Side-chain swaps in a minibinder against a PEP-utilising enzyme mobile domain-containing protein

Target sequence: MNILKGIAASPGVAEGMVRLVSGAQDVHSFSNGDVLVADVTEPSMVIMMNKAVAIITDRGGITTHAAIVSRELGIPCVVGTKTATKDLKDGMRVRVDGGKGEVTIL

Starting binder sequence: SMTLEEYERKVRDAKKVFKELAEEHPDFPDDFEDLYQAFAEFYEFYYKHRDNPDREGLRKLYIKIIRKAKKLLKKIDEFEKRKANQ

This is the structural model for those sequences.
Amino acid sequence: MNILKGIAASPGVAEGMVRLVSGAQDVHSFSNGDVLVADVTEPSMVIMMNKAVAIITDRGGITTHAAIVSRELGIPCVVGTKTATKDLKDGMRVRVDGGKGEVTIL
Amino acid sequence: SMTLEEYERKVRDAKKVFKELAEEHPDFPDDFEDLYQAFAEFYEFYYKHRDNPDREGLRKLYIKIIRKAKKLLKKIDEFEKRKANQ
């Protein structure tokens, strides 16, 4: 099925193109309106986070930072998906429902 | 808990990325330096309190980074729109 589940970290619904991010260096290929998908987020990703329409993470350990950023920026966020970085690929379109903790592949 | 080596690597890697971005946007060198300094301040504080974290202090410094980045990106966007209209 084309739905990933996680923890509702920041409410809202947004759609955009998936961009897998592994480090600050990925800023050069990150476009305004992309959906940021990472194993964990780090403060060094702040430029990409400010461009993102939504944030999705695999792990919950650093989700405090993702939750803080997403709530400060007013964008939906789903954390603790465990598999988002494996199941999602660059260029996929997704709908992120941060209130339900759900990611739908479109 | 963060080690000294992890702290130094995070600051070094961020400095490299912010320097590269500053070169791409040469009209905003002081803004990128200011953003880098806020980032460095965050990790210095995090490392200093690594054994007894001050979560509210970290949160305030992190929000400062987010807001500086947002303001800088808005400035760049406005500057580039004016250039495109010339």

The site on the target comprised a loop, Glu42 to Ser44, and nearby helical surfaces. Helix 2 of the 86-residue binder covered the loop, and helix 1 ran past target Ala24, Val27 and His28. Helix 3 lay across a largely hydrophobic patch that included target Val46, Ile68, Val69 and Leu73, alongside the polar Asn50 and acidic Glu72.

All structures and outcomes were computed, and none was confirmed by experiment. Each mutant was built on and compared with the baseline, the best design up to that point. Swaps always refer to binder positions.

The first mutant, L21Y, replaced a helix 1 leucine that rested against target Ile47. The swap was predicted to weaken affinity greatly. The mutant could not be placed reliably on the target, so no contacts explain the loss, although the larger ring may have been hard to accommodate.

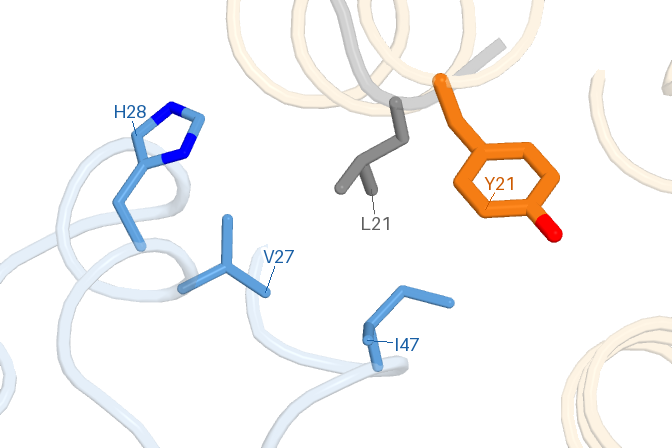
The L21Y swap near target Val27, His28 and Ile47, with the old side chain in gray, the new one in orange and target residues in blue. Dashes in these pictures mark polar contacts in a single prediction; the text goes by what most predictions agree on, which may be fewer bonds.

I63E altered a helix 3 isoleucine that lay against target Glu72. With this swap, the complex was expected to form far less readily. The new carboxylate sat close to that of Glu72, and binder Arg67 lost its salt bridge to the same residue, making charge repulsion the likely cause.

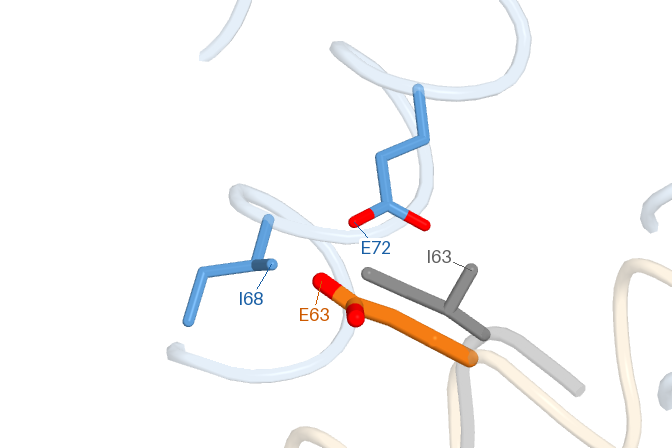
The I63E swap with target Ile68 and Glu72.

V17W replaced a helix 1 valine in contact with target Ala24 and Val27. In predicted binding, the mutant was essentially unchanged. Trp17 hydrogen bonded to the backbone of target Ala24 and reached Ser44 and Ile47, but binder Glu20 lost its hydrogen bond to target His28, and binder Tyr43 left target Pro43. Gains and losses may have cancelled, and the starting design remained the baseline.

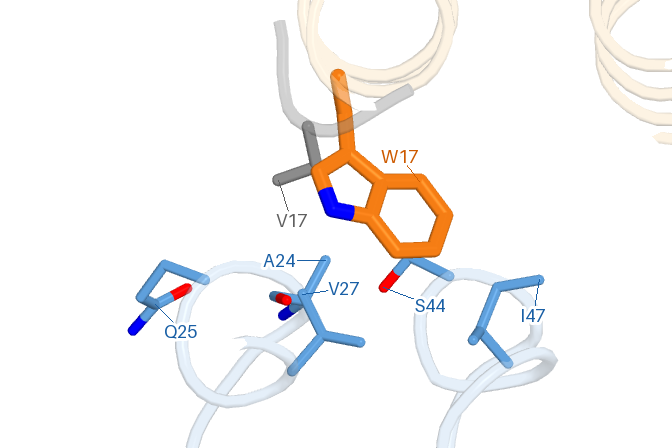
The V17W swap with target Ala24, Gln25, Val27, Ser44 and Ile47.

F42T changed a helix 2 phenylalanine that leaned on target Pro43. Against the baseline, its modelled binding was judged far better, and the swap was carried forward. Thr42 still met Pro43, while binder Tyr43 gained a hydrogen bond to target Glu42. Binder Val17 and Ile66 reached target Gln25 and Val46, respectively, although binder Tyr62 parted from target Val69. The smaller side chain probably let the helices settle more favorably around the loop.

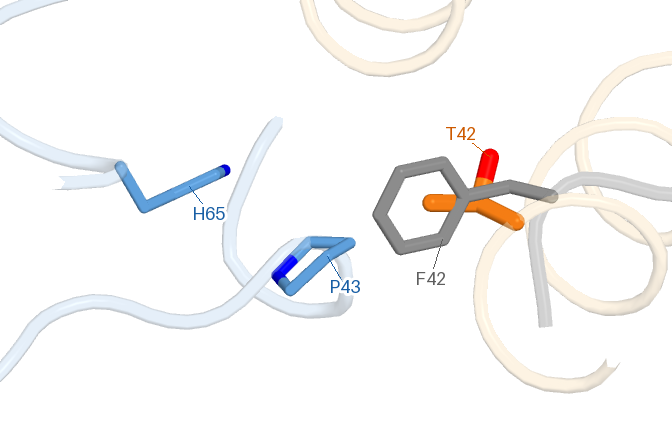
The F42T swap with target Pro43 and His65.

F39V, one turn away, replaced a phenylalanine covering target Pro43 and Ser44. The swap improved predicted affinity and joined F42T in the baseline. Val39 kept these contacts, binder Tyr43 gained a hydrogen bond to target Ser44, and binder Phe18 and Leu35 reached target Val46. Here too, an aromatic ring may have been too bulky for a close fit against the loop.

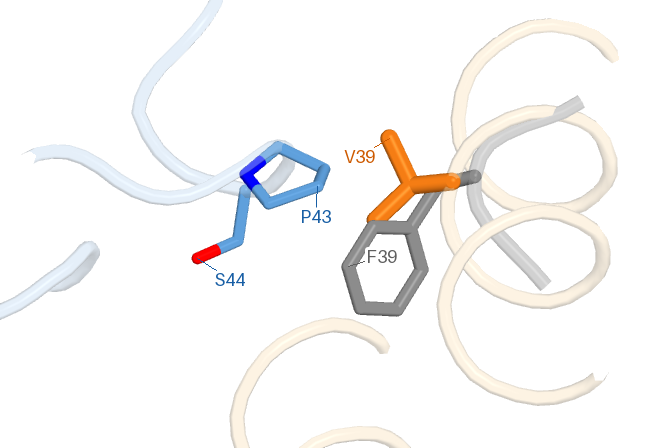
The F39V swap with target Pro43 and Ser44.

R59M removed the charge of a helix 3 arginine that lay along target Ile68. The complex was expected to form about as readily as before, and the swap was not kept. Met59 made the same contact, suggesting that the hydrocarbon part of the side chain was sufficient for it.

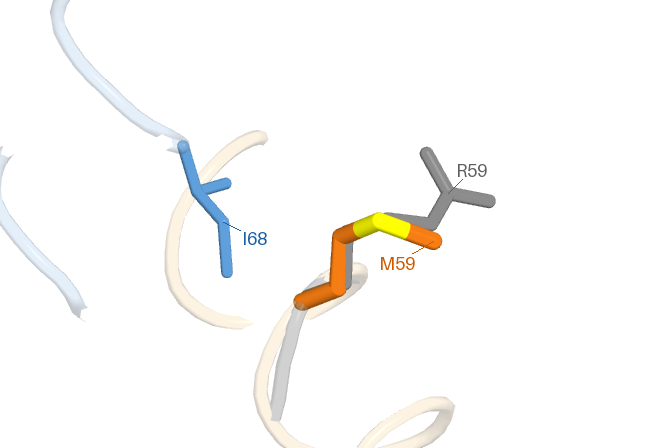
The R59M swap with target Ile68.

A14V enlarged a helix 1 alanine that only grazed target Ser44. Computed binding was about the same, so alanine stayed. Val14 met Ser44 more fully and binder Tyr43 hydrogen bonded to that residue's backbone, but binder Val39 and Phe18 lost touch with target Ser44 and Val46, respectively. The added bulk seemed merely to redistribute contacts.

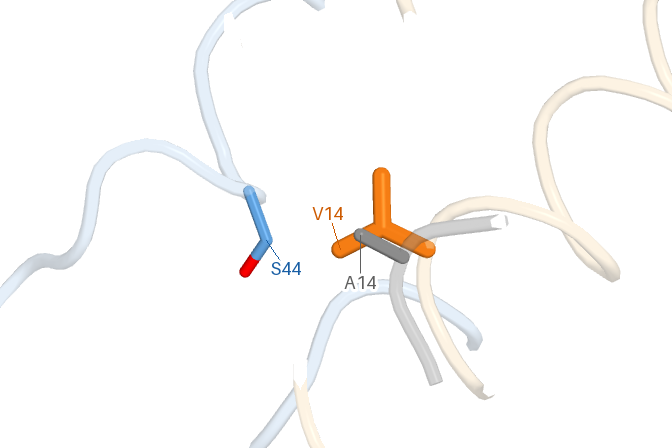
The A14V swap with target Ser44.

In K10L+I66L, the original lysine formed a salt bridge with target Glu42, and the isoleucine touched target Val46, Asn50, Val69, Glu72 and Leu73. Predicted binding was judged equivalent to the baseline, and neither swap was kept. Leu10 only brushed Glu42, while Leu66 retained the hydrophobic patch but lost Asn50, including a backbone hydrogen bond. The salt bridge appeared dispensable in this pairing, although opposing effects could not be excluded.

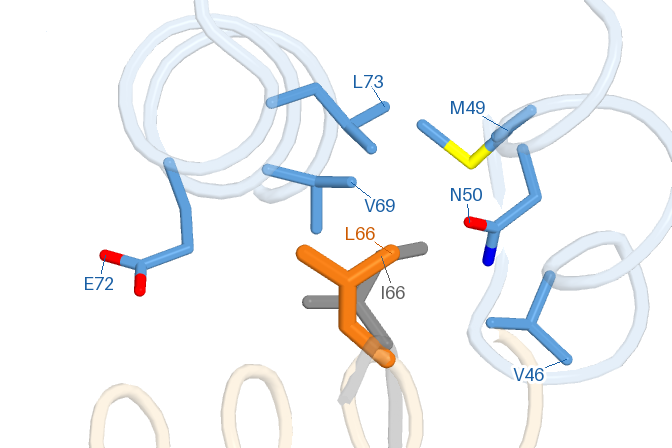
The I66L swap with target Val46, Asn50, Val69, Glu72 and Leu73.

E24D shortened a helix 1 glutamate that hydrogen bonded to target His28. The swap left predicted affinity about where it was and was not adopted. Asp24 scarcely reached the histidine, which suggested that the hydrogen bond contributed little.

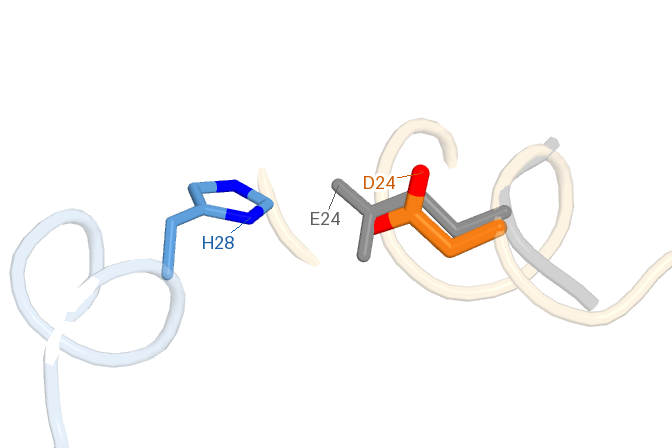
The E24D swap with target His28.

R59I put a branched side chain in place of the arginine beside target Ile68. The modelled complex was about as favorable as before, and arginine stayed. Ile59 preserved the contact, as methionine had, again implying no need for a charge there.

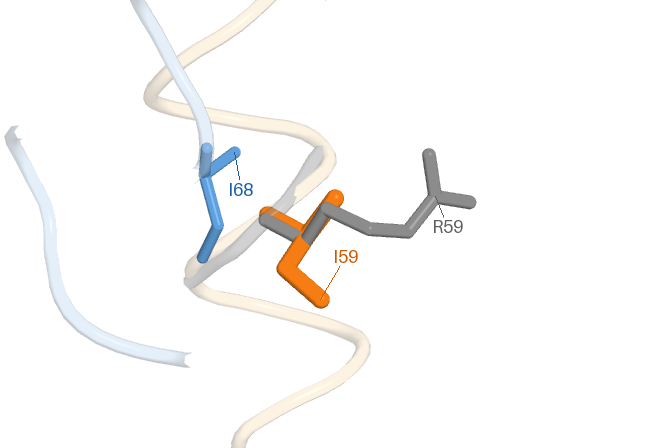
The R59I swap with target Ile68.

Y46M+I65V replaced a helix 2 tyrosine on target Pro43 and a helix 3 isoleucine on target Val46. In predicted binding, the mutant was improved, and it became the baseline. Both new residues kept their partners. Binder Tyr43 gained a hydrogen bond to the backbone of target Ser44 and binder Ile63 reached target Ile68, while binder Phe18 and Leu35 left target Val46. Reduced bulk may again have eased the fit, but neither swap could be credited alone.

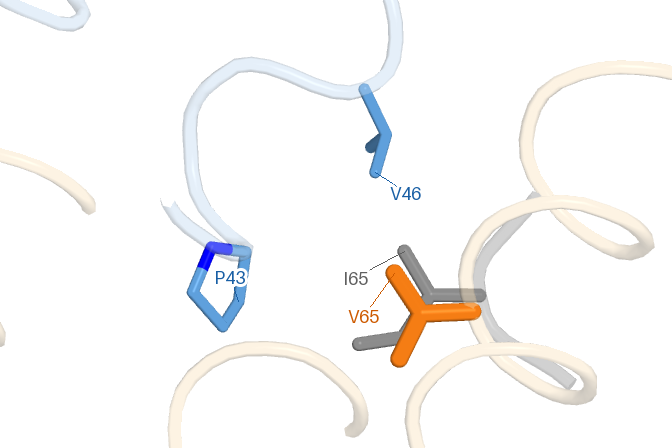
The I65V swap with target Pro43 and Val46.

L73Q introduced a polar side chain where a helix 3 leucine touched target Ile47 and Asn50. Its computed binding was judged comparable to the baseline, which was retained. Gln73 only skimmed target Asn50 and Lys51, and binder Ile66 lost its backbone hydrogen bond to Asn50. A new contact between binder Lys70 and target Leu73 may have compensated.

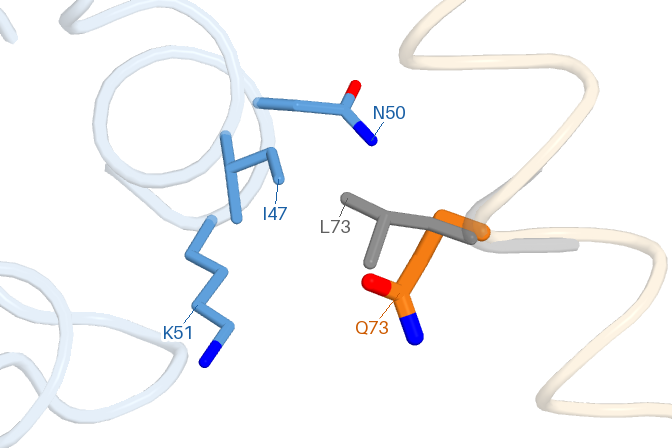
The L73Q swap with target Ile47, Asn50 and Lys51.

L21P replaced the helix 1 leucine, which in this baseline rested on target Val27. The swap weakened predicted affinity and was dropped. Pro21 had no stable partner, binder Glu24 lost its hydrogen bond to target His28, and binder Val17 and Met46 left target Gln25 and Pro43, respectively. Proline lacks the amide hydrogen used in helical hydrogen bonding and may have distorted helix 1. Together with the tyrosine result, this suggested that leucine suited the position in both size and backbone preference.

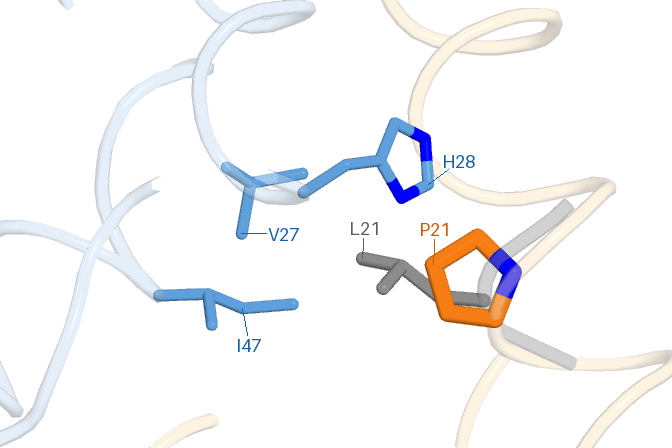
The L21P swap with target Val27, His28 and Ile47.

I66A truncated the isoleucine that sat among target Val46, Val69, Glu72 and Leu73 and made a backbone hydrogen bond to Asn50. The complex was expected to form about as readily, and isoleucine stayed. Ala66 kept the hydrogen bond and still touched target Val69 and Leu73. New contacts elsewhere, including binder Leu35 with target Val46 and binder Lys70 with target Leu73, may have offset the lost surface.

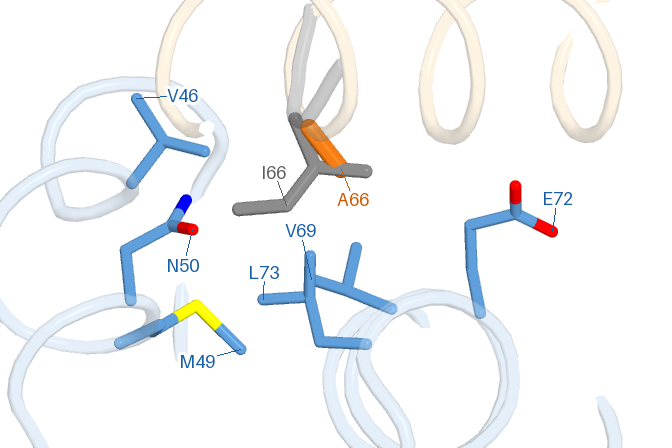
The I66A swap with target Val46, Asn50, Val69, Glu72 and Leu73.

E24L exchanged the glutamate that hydrogen bonded to target His28 for a hydrophobic residue. Modelled binding was effectively unchanged, as was the baseline. Leu24 made only glancing contact with the histidine, supporting the inference from aspartate that this bond was not essential.

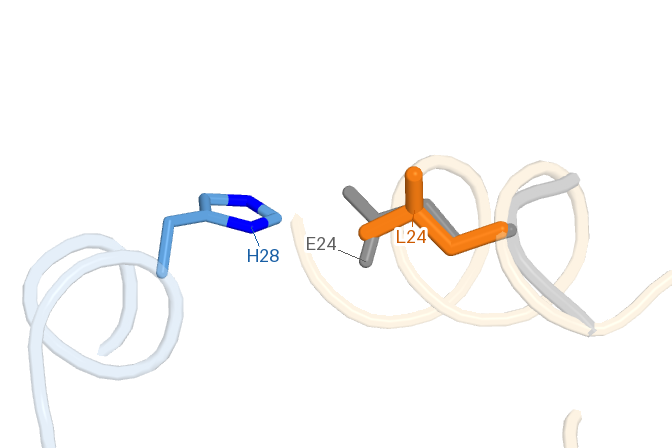
The E24L swap with target His28.

E6D+R67K changed a glutamate with no regular target partner and the arginine that formed a salt bridge with target Glu72. Predicted binding was judged level with the baseline, and neither swap was kept. Asp6 also lacked a partner, while Lys67 maintained the salt bridge, so either positive side chain appeared able to serve.

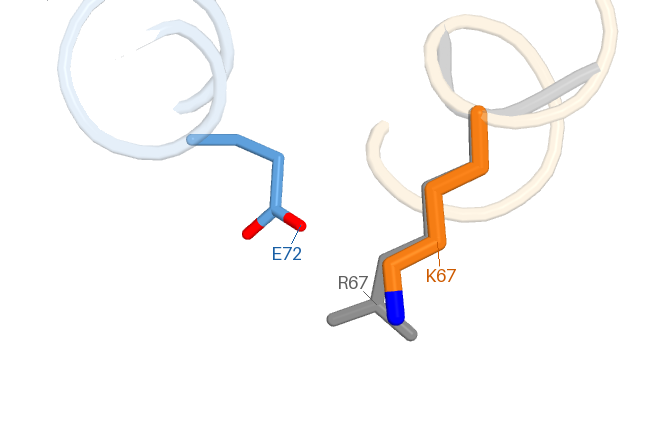
The R67K swap with target Glu72.

V65T substituted a hydroxyl for one methyl group of the valine facing target Val46. The swap left predicted affinity much as it was, and valine stayed. Thr65 made only marginal contact and binder Tyr62 left target Pro43, but binder Leu35 reached target Val46, perhaps making up the difference.

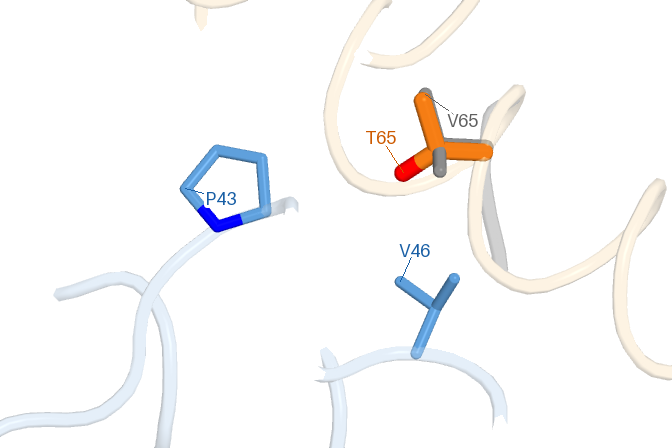
The V65T swap with target Pro43 and Val46.

R59V placed a short hydrophobic residue where arginine touched target Ile68. The complex was predicted to form about as readily as the baseline, which stood. Val59 still reached Ile68, consistent with a contact that aliphatic chains of several lengths could supply.

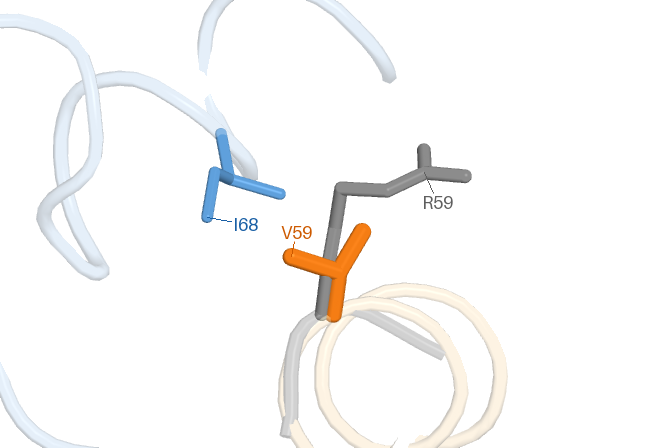
The R59V swap with target Ile68.

K74E reversed the charge of a helix 3 lysine that had no persistent contact with the target. Computed binding was essentially unaltered, and the swap was not kept. Glu74 found no partner either, which probably explained why its charge mattered so little.

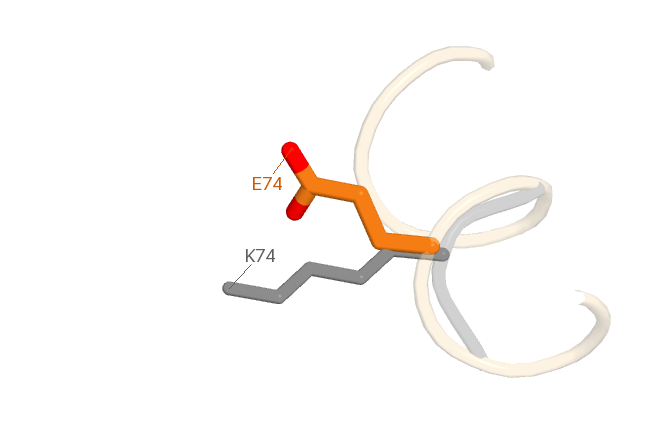
The K74E swap, with no target residue near enough to be drawn.

The best design overall carried F39V+F42T+Y46M+I65V. It was predicted to bind far better than the starting binder, and its interface was modelled with confidence.

Final binder sequence: SMTLEEYERKVRDAKKVFKELAEEHPDFPDDFEDLYQAVAETYEFMYKHRDNPDREGLRKLYIKVIRKAKKLLKKIDEFEKRKANQ

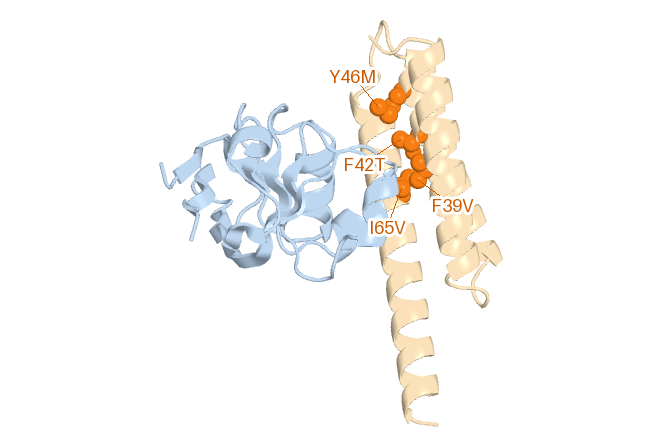
The final complex, with the target in pale blue, the binder in pale orange and side chains that differ from the start as orange spheres.

Taken together, the predictions favored modest side chains against the target's Pro43 and Ser44 loop: threonine at binder position 42 and valine at 39, each in preference to phenylalanine. Binder Met46 and Val65 were favored as a pair. Among these residues, binder Tyr43 supplied hydrogen bonds to target Glu42 and Ser44. On helix 3, the favored arrangement placed binder Tyr62, Val65, Ile66 and Ala69 over the target's hydrophobic surface, with nonpolar Ile63 and a positive residue at 67 beside target Glu72. On helix 1, leucine was preferred at 21.

The predictions argued against an acidic residue at binder position 63, tyrosine or proline at 21, and phenylalanine at 39 or 42. Binder positions 14, 17, 24, 59, 73 and 74 tolerated the swaps tried without benefiting from them. Even the well-connected Ile66 could be cut back to alanine, so fit around the loop and compatible charge near target Glu72 appeared to matter more to predicted binding than the extent of any one residue's contacts.